Scientist: The target is a bacterial translation initiation factor IF-2 N-terminal domain-containing protein.

Target sequence: MTQPTTVETIAKKYSMSTDEFISLGSKLALKEKKKNFQIEKIEILARYSAETANELQQKIKEGTVPEHPAWEDFIEIQNIEAEIKEIESDIKTL

Starting binder: MTHEEIDELLRGLARDLWELLKRADAAERNGESGMSEEARRIAAAAREALAILKANEPIMTRKQRRTLKNSEKIFDEIMARFRALQ

The two are predicted to dock like this:
């Protein structure tokens, strides 16, 4: 008889199947990653007194913020938004 | 290539994309019929950077790959705008 894994043993302690425990833990970990990305996005936008990526883009085009590093920060916000979207999709599969 | 060298290429690409975007905006406003010689040089440099980055995609971090994908999309959109002038 093979020994159960540590995860299996812990899941049983809390009256969960291994699959239920892994699914819940994965979902919670992804929600925390999403929250951290949302905070990072907010912090970048705050540098330029913008509430949205679109607002920042307009400020860059209007010349009301320095285009460097504002353009690079705008690209970063787009990357963060794509990360959040992927995390949301992954949560749905759990 | 090192992750630091990849980051430097991505930063240079970002600056090239901004310059191309400004030139595309101006060309549309001014009724220009195509890319200036300087815009063509910047586009060629951006295209070369993209090719190098794509060749190194397996060793890139997840964040670097995301930036590359986004940068390529922006480049393609800008080039489509220039093609629409002709």
């Amino acid at each position: 008889m093979t020994q159960p894994t540590t995860v299996e043993t812990i899941a049983k302690k809390y009256s969960m199947s291994t699959d239920e425990f892994i699914s819940l833990g994965s979902k919670l970990a992804l929600k925390e990653k999403k929250k951290n990305f949302q905070i990072e996005k907010i912090e970048i936008l705050a540098r330029y007194s913008a509430e949205t990526a679109n607002e920042l883009q307009q400020k860059i085009k209007e010349g009301t913020v320095p285009e460097h590093p504002a353009w690079e920060d705008f690209i970063e916000i787009q990357n963060i938004e794509a990360e959040i979207k992927e995390i949301e999709s992954d949560i749905k599969t759990l | 290539m090192t992750h630091e060298e990849i980051d430097e290429l991505l930063r240079g690409l970002a600056r090239d994309l901004w310059e191309l975007l400004k030139r595309a905006d101006a060309a549309e406003r001014n009724g220009e019929s195509g890319m200036s010689e300087e815009a063509r040089r910047i586009a060629a440099a951006a295209r070369e950077a993209l090719a190098i980055l794509k060749a190194n995609e397996p060793i890139m971090t997840r964040k670097q790959r995301r930036t590359l994908k986004n940068s390529e999309k922006i480049f393609d959109e800008i080039m489509a705008r220039f093609r629409a002038l002709q």

Colleague: All structures and binding changes here are computed, and none is confirmed by measurement.

Scientist: How would binding shift if the binder took on R15E?

Colleague: It would likely weaken. R15, in the binder's first helix, rests against target H68 and forms a salt bridge with target E72. Glutamate probably turns that attraction into repulsion, though the mutant's placement is uncertain. The starting design remains the reference.

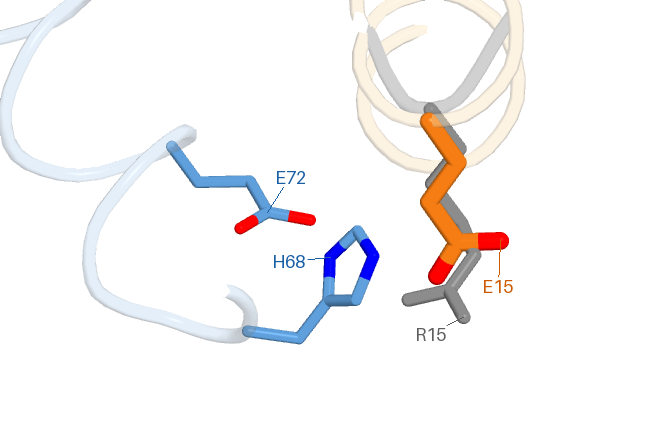
R15E near target H68 and E72, with the old side chain gray, the new one orange and target residues blue. The close-ups each come from a single predicted structure, whose polar contacts are dashed; the text counts only contacts that most of the models share.

Scientist: Would W18V be a step backward?

Colleague: Yes, predicted binding worsens sharply. Binder W18 lies against target I60, E67 and W71 and hydrogen-bonds to E67. No reliable arrangement emerges with valine, which presumably cannot cover that surface and has no side-chain hydrogen-bond donor.

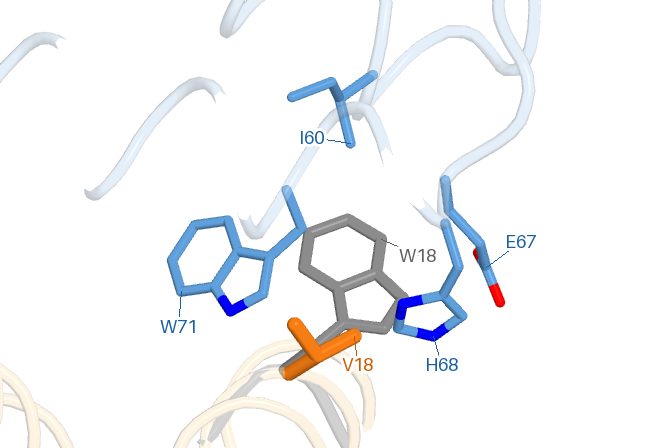
W18V laid onto the earlier design's pose, with target I60, E67, H68 and W71.

Scientist: Does R15T/R66Y bind less or more avidly than the reference?

Colleague: Less avidly, by prediction. R66, in the binder's third helix, leans on target N79, A82 and E83 and forms salt bridges with E83 and E86. Removing both arginines plausibly costs attraction to the acidic target, but the docking is uncertain and neither mutation can be singled out.

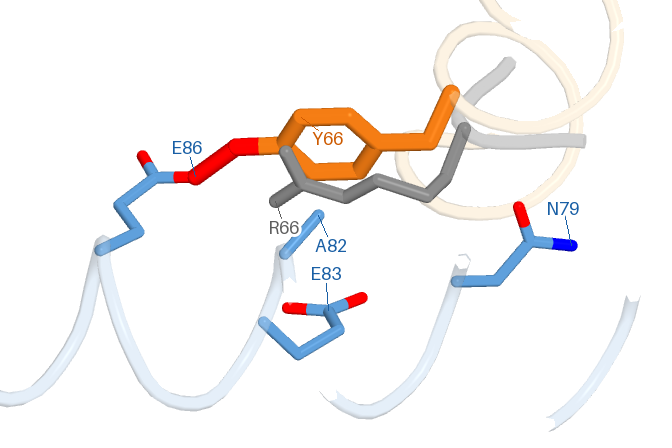
R66Y with target N79, A82, E83 and E86.

Scientist: Is K22N worth making?

Colleague: Probably not; binding is predicted to fall. Binder K22 forms a salt bridge with E67 in a target loop. A shorter, neutral asparagine cannot supply that charge pairing, which may explain why the mutant finds no dependable position.

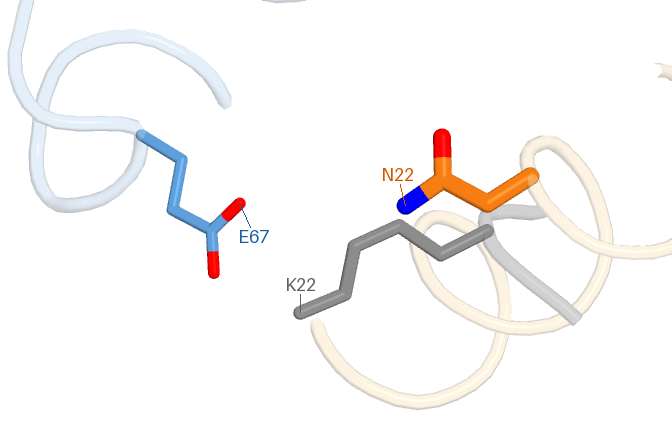
K22N with target E67.

Scientist: Does R66D sacrifice binding strength?

Colleague: Yes, a great deal, according to the prediction. The new contacts are uncertain, but aspartate would put negative charge where arginine pairs with target E83 and E86, and is probably too short to preserve the packing.

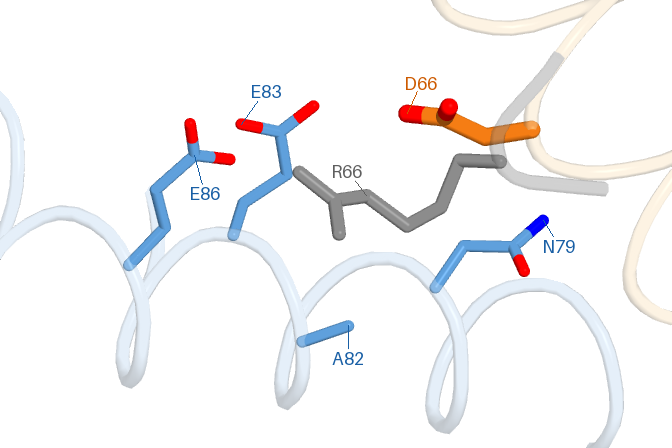
R66D with target N79, A82, E83 and E86.

Scientist: With L21M, would the complex be more or less stable?

Colleague: Less stable, as modelled. Binder L21 sits against target W71, whereas methionine only grazes it, suggesting that the flexible, unbranched chain fits less well. Elsewhere, binder I74 gains contact with target I75, but binder R62 loses its salt bridge to target E86.

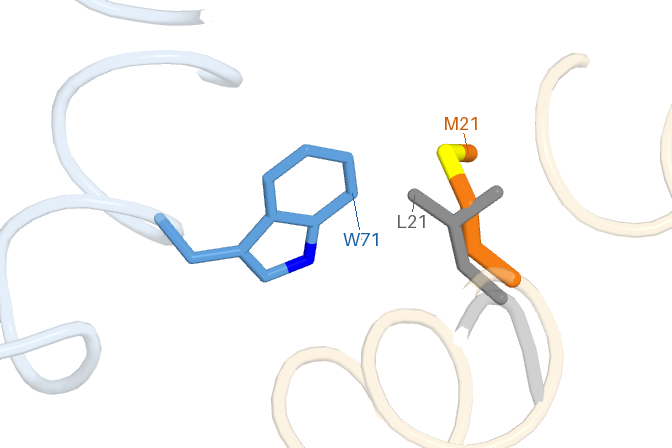
L21M with target W71.

Scientist: What would W18N do to binding?

Colleague: It would likely weaken greatly, and no trustworthy pose appears. Asparagine can donate a hydrogen bond yet fares badly, like valine. That suggests tryptophan's broad contact with target I60, E67 and W71 is hard for a small residue to replace.

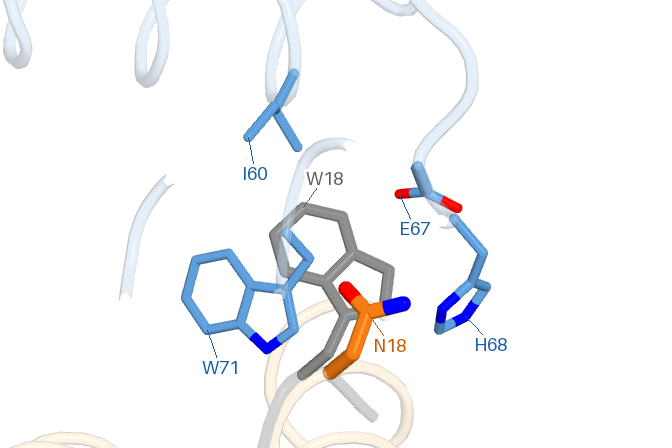
W18N with target I60, E67, H68 and W71.

Scientist: Would R66E set the binder back?

Colleague: Yes, a large loss is predicted, again without a clear docking position. Glutamate reaches farther than aspartate but brings the same charge toward target E83 and E86, so repulsion is the likely common problem.

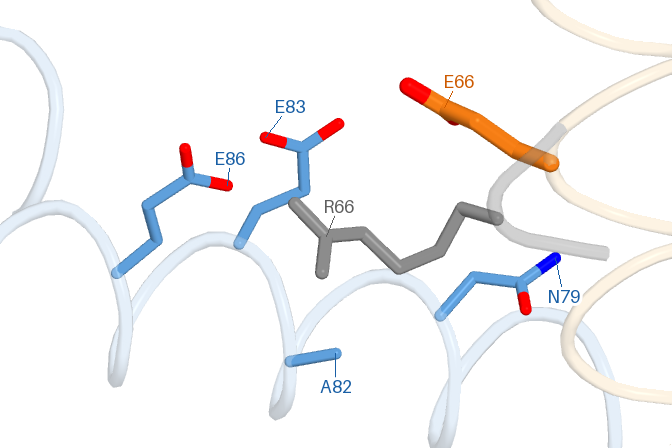
R66E with target N79, A82, E83 and E86.

Scientist: Is N70T a less or more avid binder?

Colleague: More avid, the prediction says, so it becomes the reference. N70, in the binder's third helix, hydrogen-bonds to target Q78 and N79 and packs against Q78. Threonine keeps the packing and the N79 bond but gives up the bond to Q78. Its compact shape may fit better, though the contacts alone don't explain the gain.

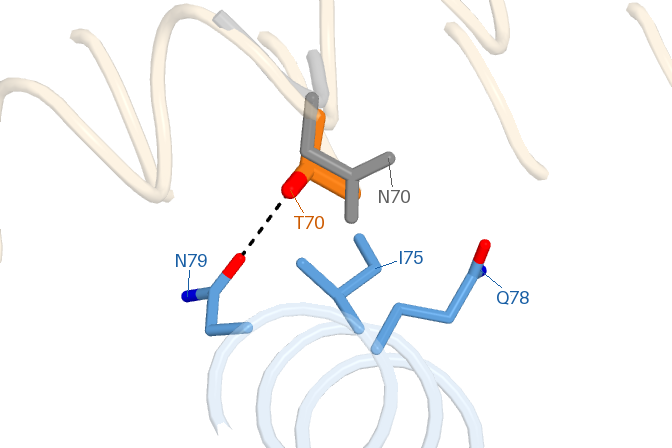
N70T with target I75, Q78 and N79.

Scientist: Is L17M worth it?

Colleague: Not for binding; essentially no change is expected. Binder L17 only brushes target W71, and methionine only brushes target I75. One marginal hydrophobic contact replaces another, and the reference keeps leucine.

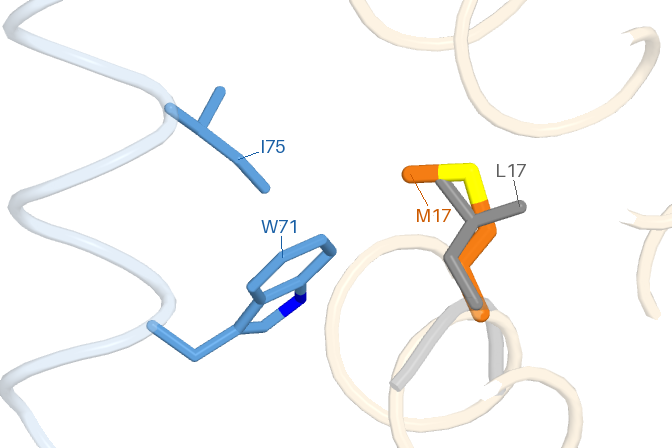
L17M with target W71 and I75.

Scientist: Does R15Y cost any strength?

Colleague: No, predicted strength improves, and this is the new reference. In the N70T design, binder R15 packs against and hydrogen-bonds to target H68, without its original salt bridge to E72. Tyrosine retains just the packing. An aromatic ring may suit the histidine better, and positive charge appears dispensable here.

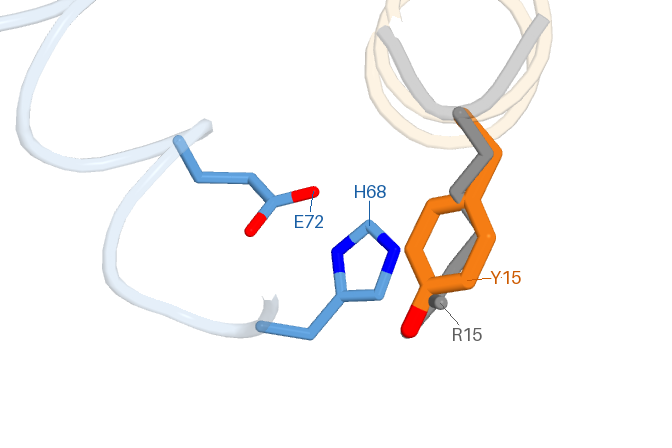
R15Y with target H68 and E72.

Scientist: Would W18K/D25Y make the complex more or less stable?

Colleague: Less stable, by prediction. The lysine forms a salt bridge with target E67 and still touches H68 and W71, but loses tryptophan's contact with I60. Binder position 25 trades a salt bridge with target K61 for packing against it, and binder Y15 loses contact with target H68. Either mutation could be responsible.

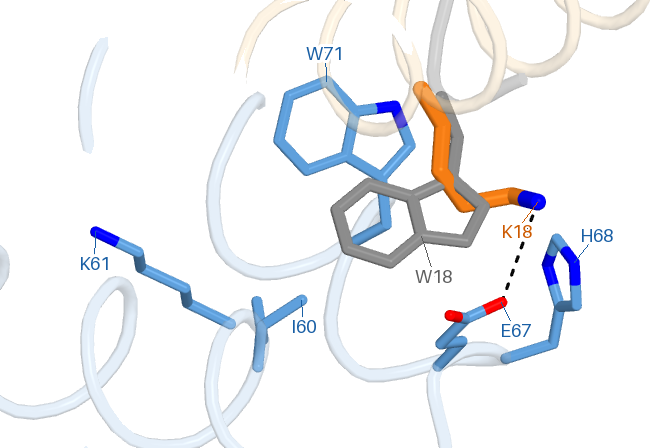
W18K with target I60, K61, E67, H68 and W71.

Scientist: How would binding respond to T67H?

Colleague: It would likely weaken. Binder T67 hydrogen-bonds to target N79, while histidine merely skims I75 and N79, perhaps because its ring cannot adopt the same bonding geometry. The salt bridge between binder D25 and target K61 also disappears.

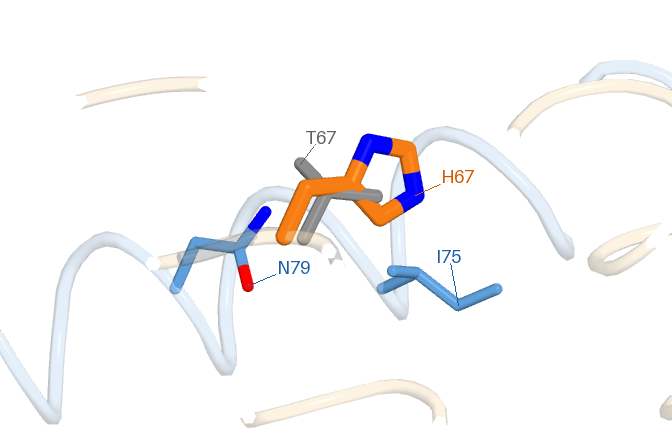
T67H with target I75 and N79.

Scientist: Is L17A a step backward?

Colleague: Yes, modelled binding worsens. Leucine's light touch on target W71 gives way to no steady contact, and binder D25 again parts from target K61. Since methionine is tolerated, hydrophobic bulk here may help support the surrounding interface.

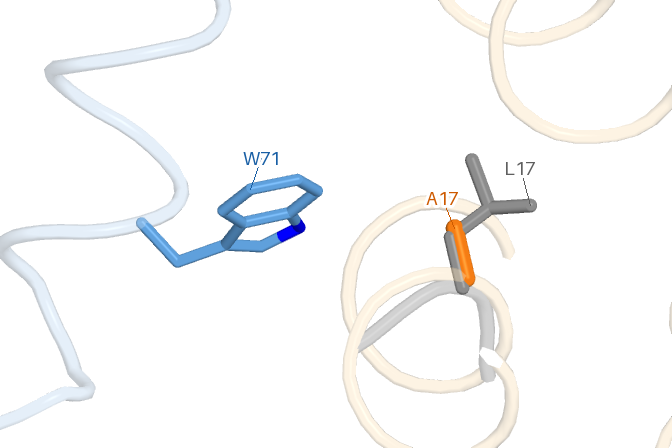
L17A with target W71.

Scientist: Does E8A/P58H bind less or more avidly?

Colleague: About equally, as computed. These positions, in the binder's first and second helices, make no lasting contact with the target before or after, which probably explains the indifference. Neither mutation is kept.

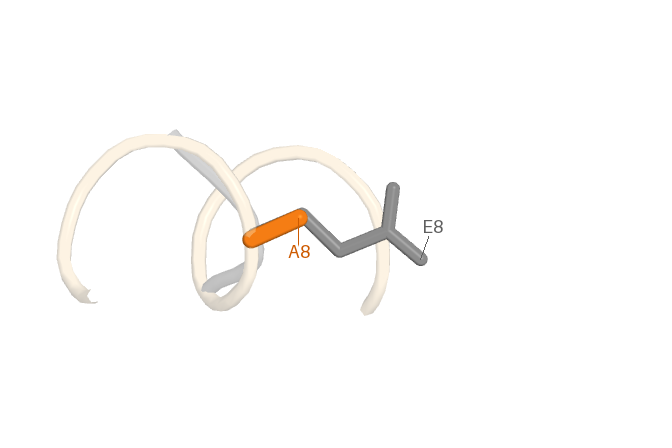
E8A, with no target residue close enough to be drawn.

Scientist: What about A14V/L21V, is that worthwhile?

Colleague: Probably, yes. A gain in binding is predicted, and both enter the reference. Binder V14 keeps alanine's backbone hydrogen bond to target W71 and adds packing against E72 and I75, while binder V21 still rests on W71. Binder D25 loses its salt bridge to target K61, and binder I74 leaves target W71. The added packing may outweigh those losses, but neither valine is assessed alone.

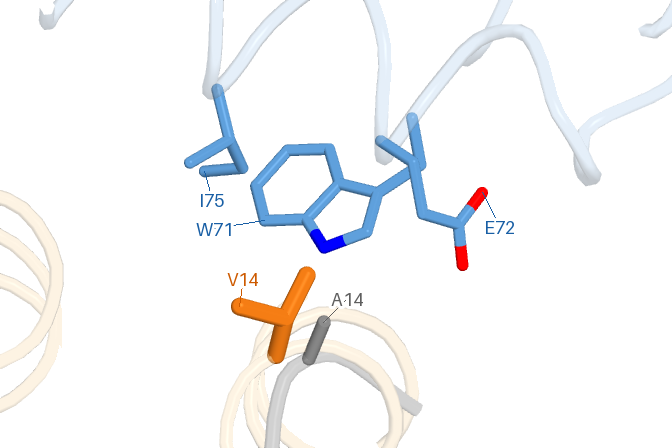
A14V with target W71, E72 and I75.

Scientist: Does T70R give up binding strength?

Colleague: Yes, the predicted loss is large. Arginine keeps threonine's packing on target Q78 and hydrogen bond to N79, and also reaches I75. Binder E19 gains a hydrogen bond to target H68, while binder K22 and I74 gain packing on target E67 and W71, respectively. These contacts don't account for the decline, though such a long side chain may be awkward here. Threonine stays.

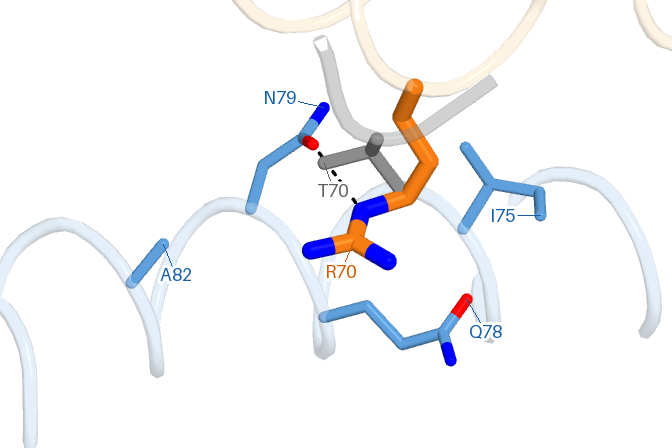
T70R with target I75, Q78, N79 and A82.

Scientist: Which design is best overall?

Colleague: The one carrying A14V/R15Y/L21V/N70T. It is predicted to bind far better than the start, with a confidently modelled interface.

Final binder: MTHEEIDELLRGLVYDLWELVKRADAAERNGESGMSEEARRIAAAAREALAILKANEPIMTRKQRRTLKTSEKIFDEIMARFRALQ

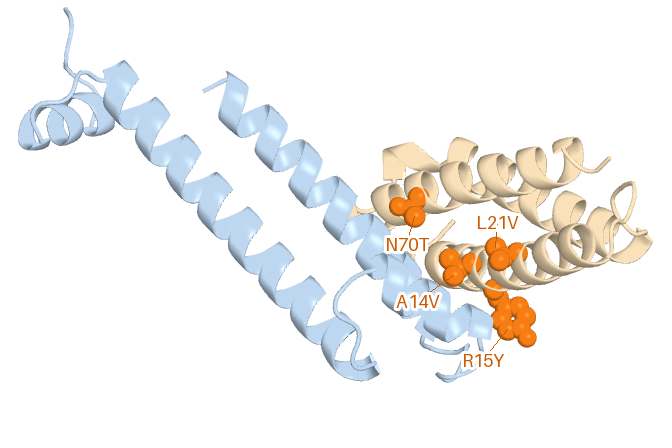
The final complex, with the target pale blue, the binder pale orange and side chains that differ from the start as orange spheres.

Scientist: So what does this target want from a binder?

Colleague: The predictions favor hydrophobic packing around target W71, with positive charges facing nearby glutamates. On the binder's first helix, that means W18 across target I60, E67 and W71, an aromatic Y15 against target H68, and K22 paired with target E67. Compact valines at binder positions 14 and 21 are favored together, with leucine or methionine at 17.

On the third helix, the predictions favor R66 facing target E83 and E86, alongside R62, whose contribution is not isolated. Small, hydrogen-bonding threonines at binder positions 67 and 70 suit target N79.

They disfavor acidic residues at binder positions 15 and 66, small replacements for W18, alanine at 17, methionine at 21, asparagine at 22, and bulky histidine at 67 or arginine at 70. Extra contacts alone do not guarantee better predicted binding.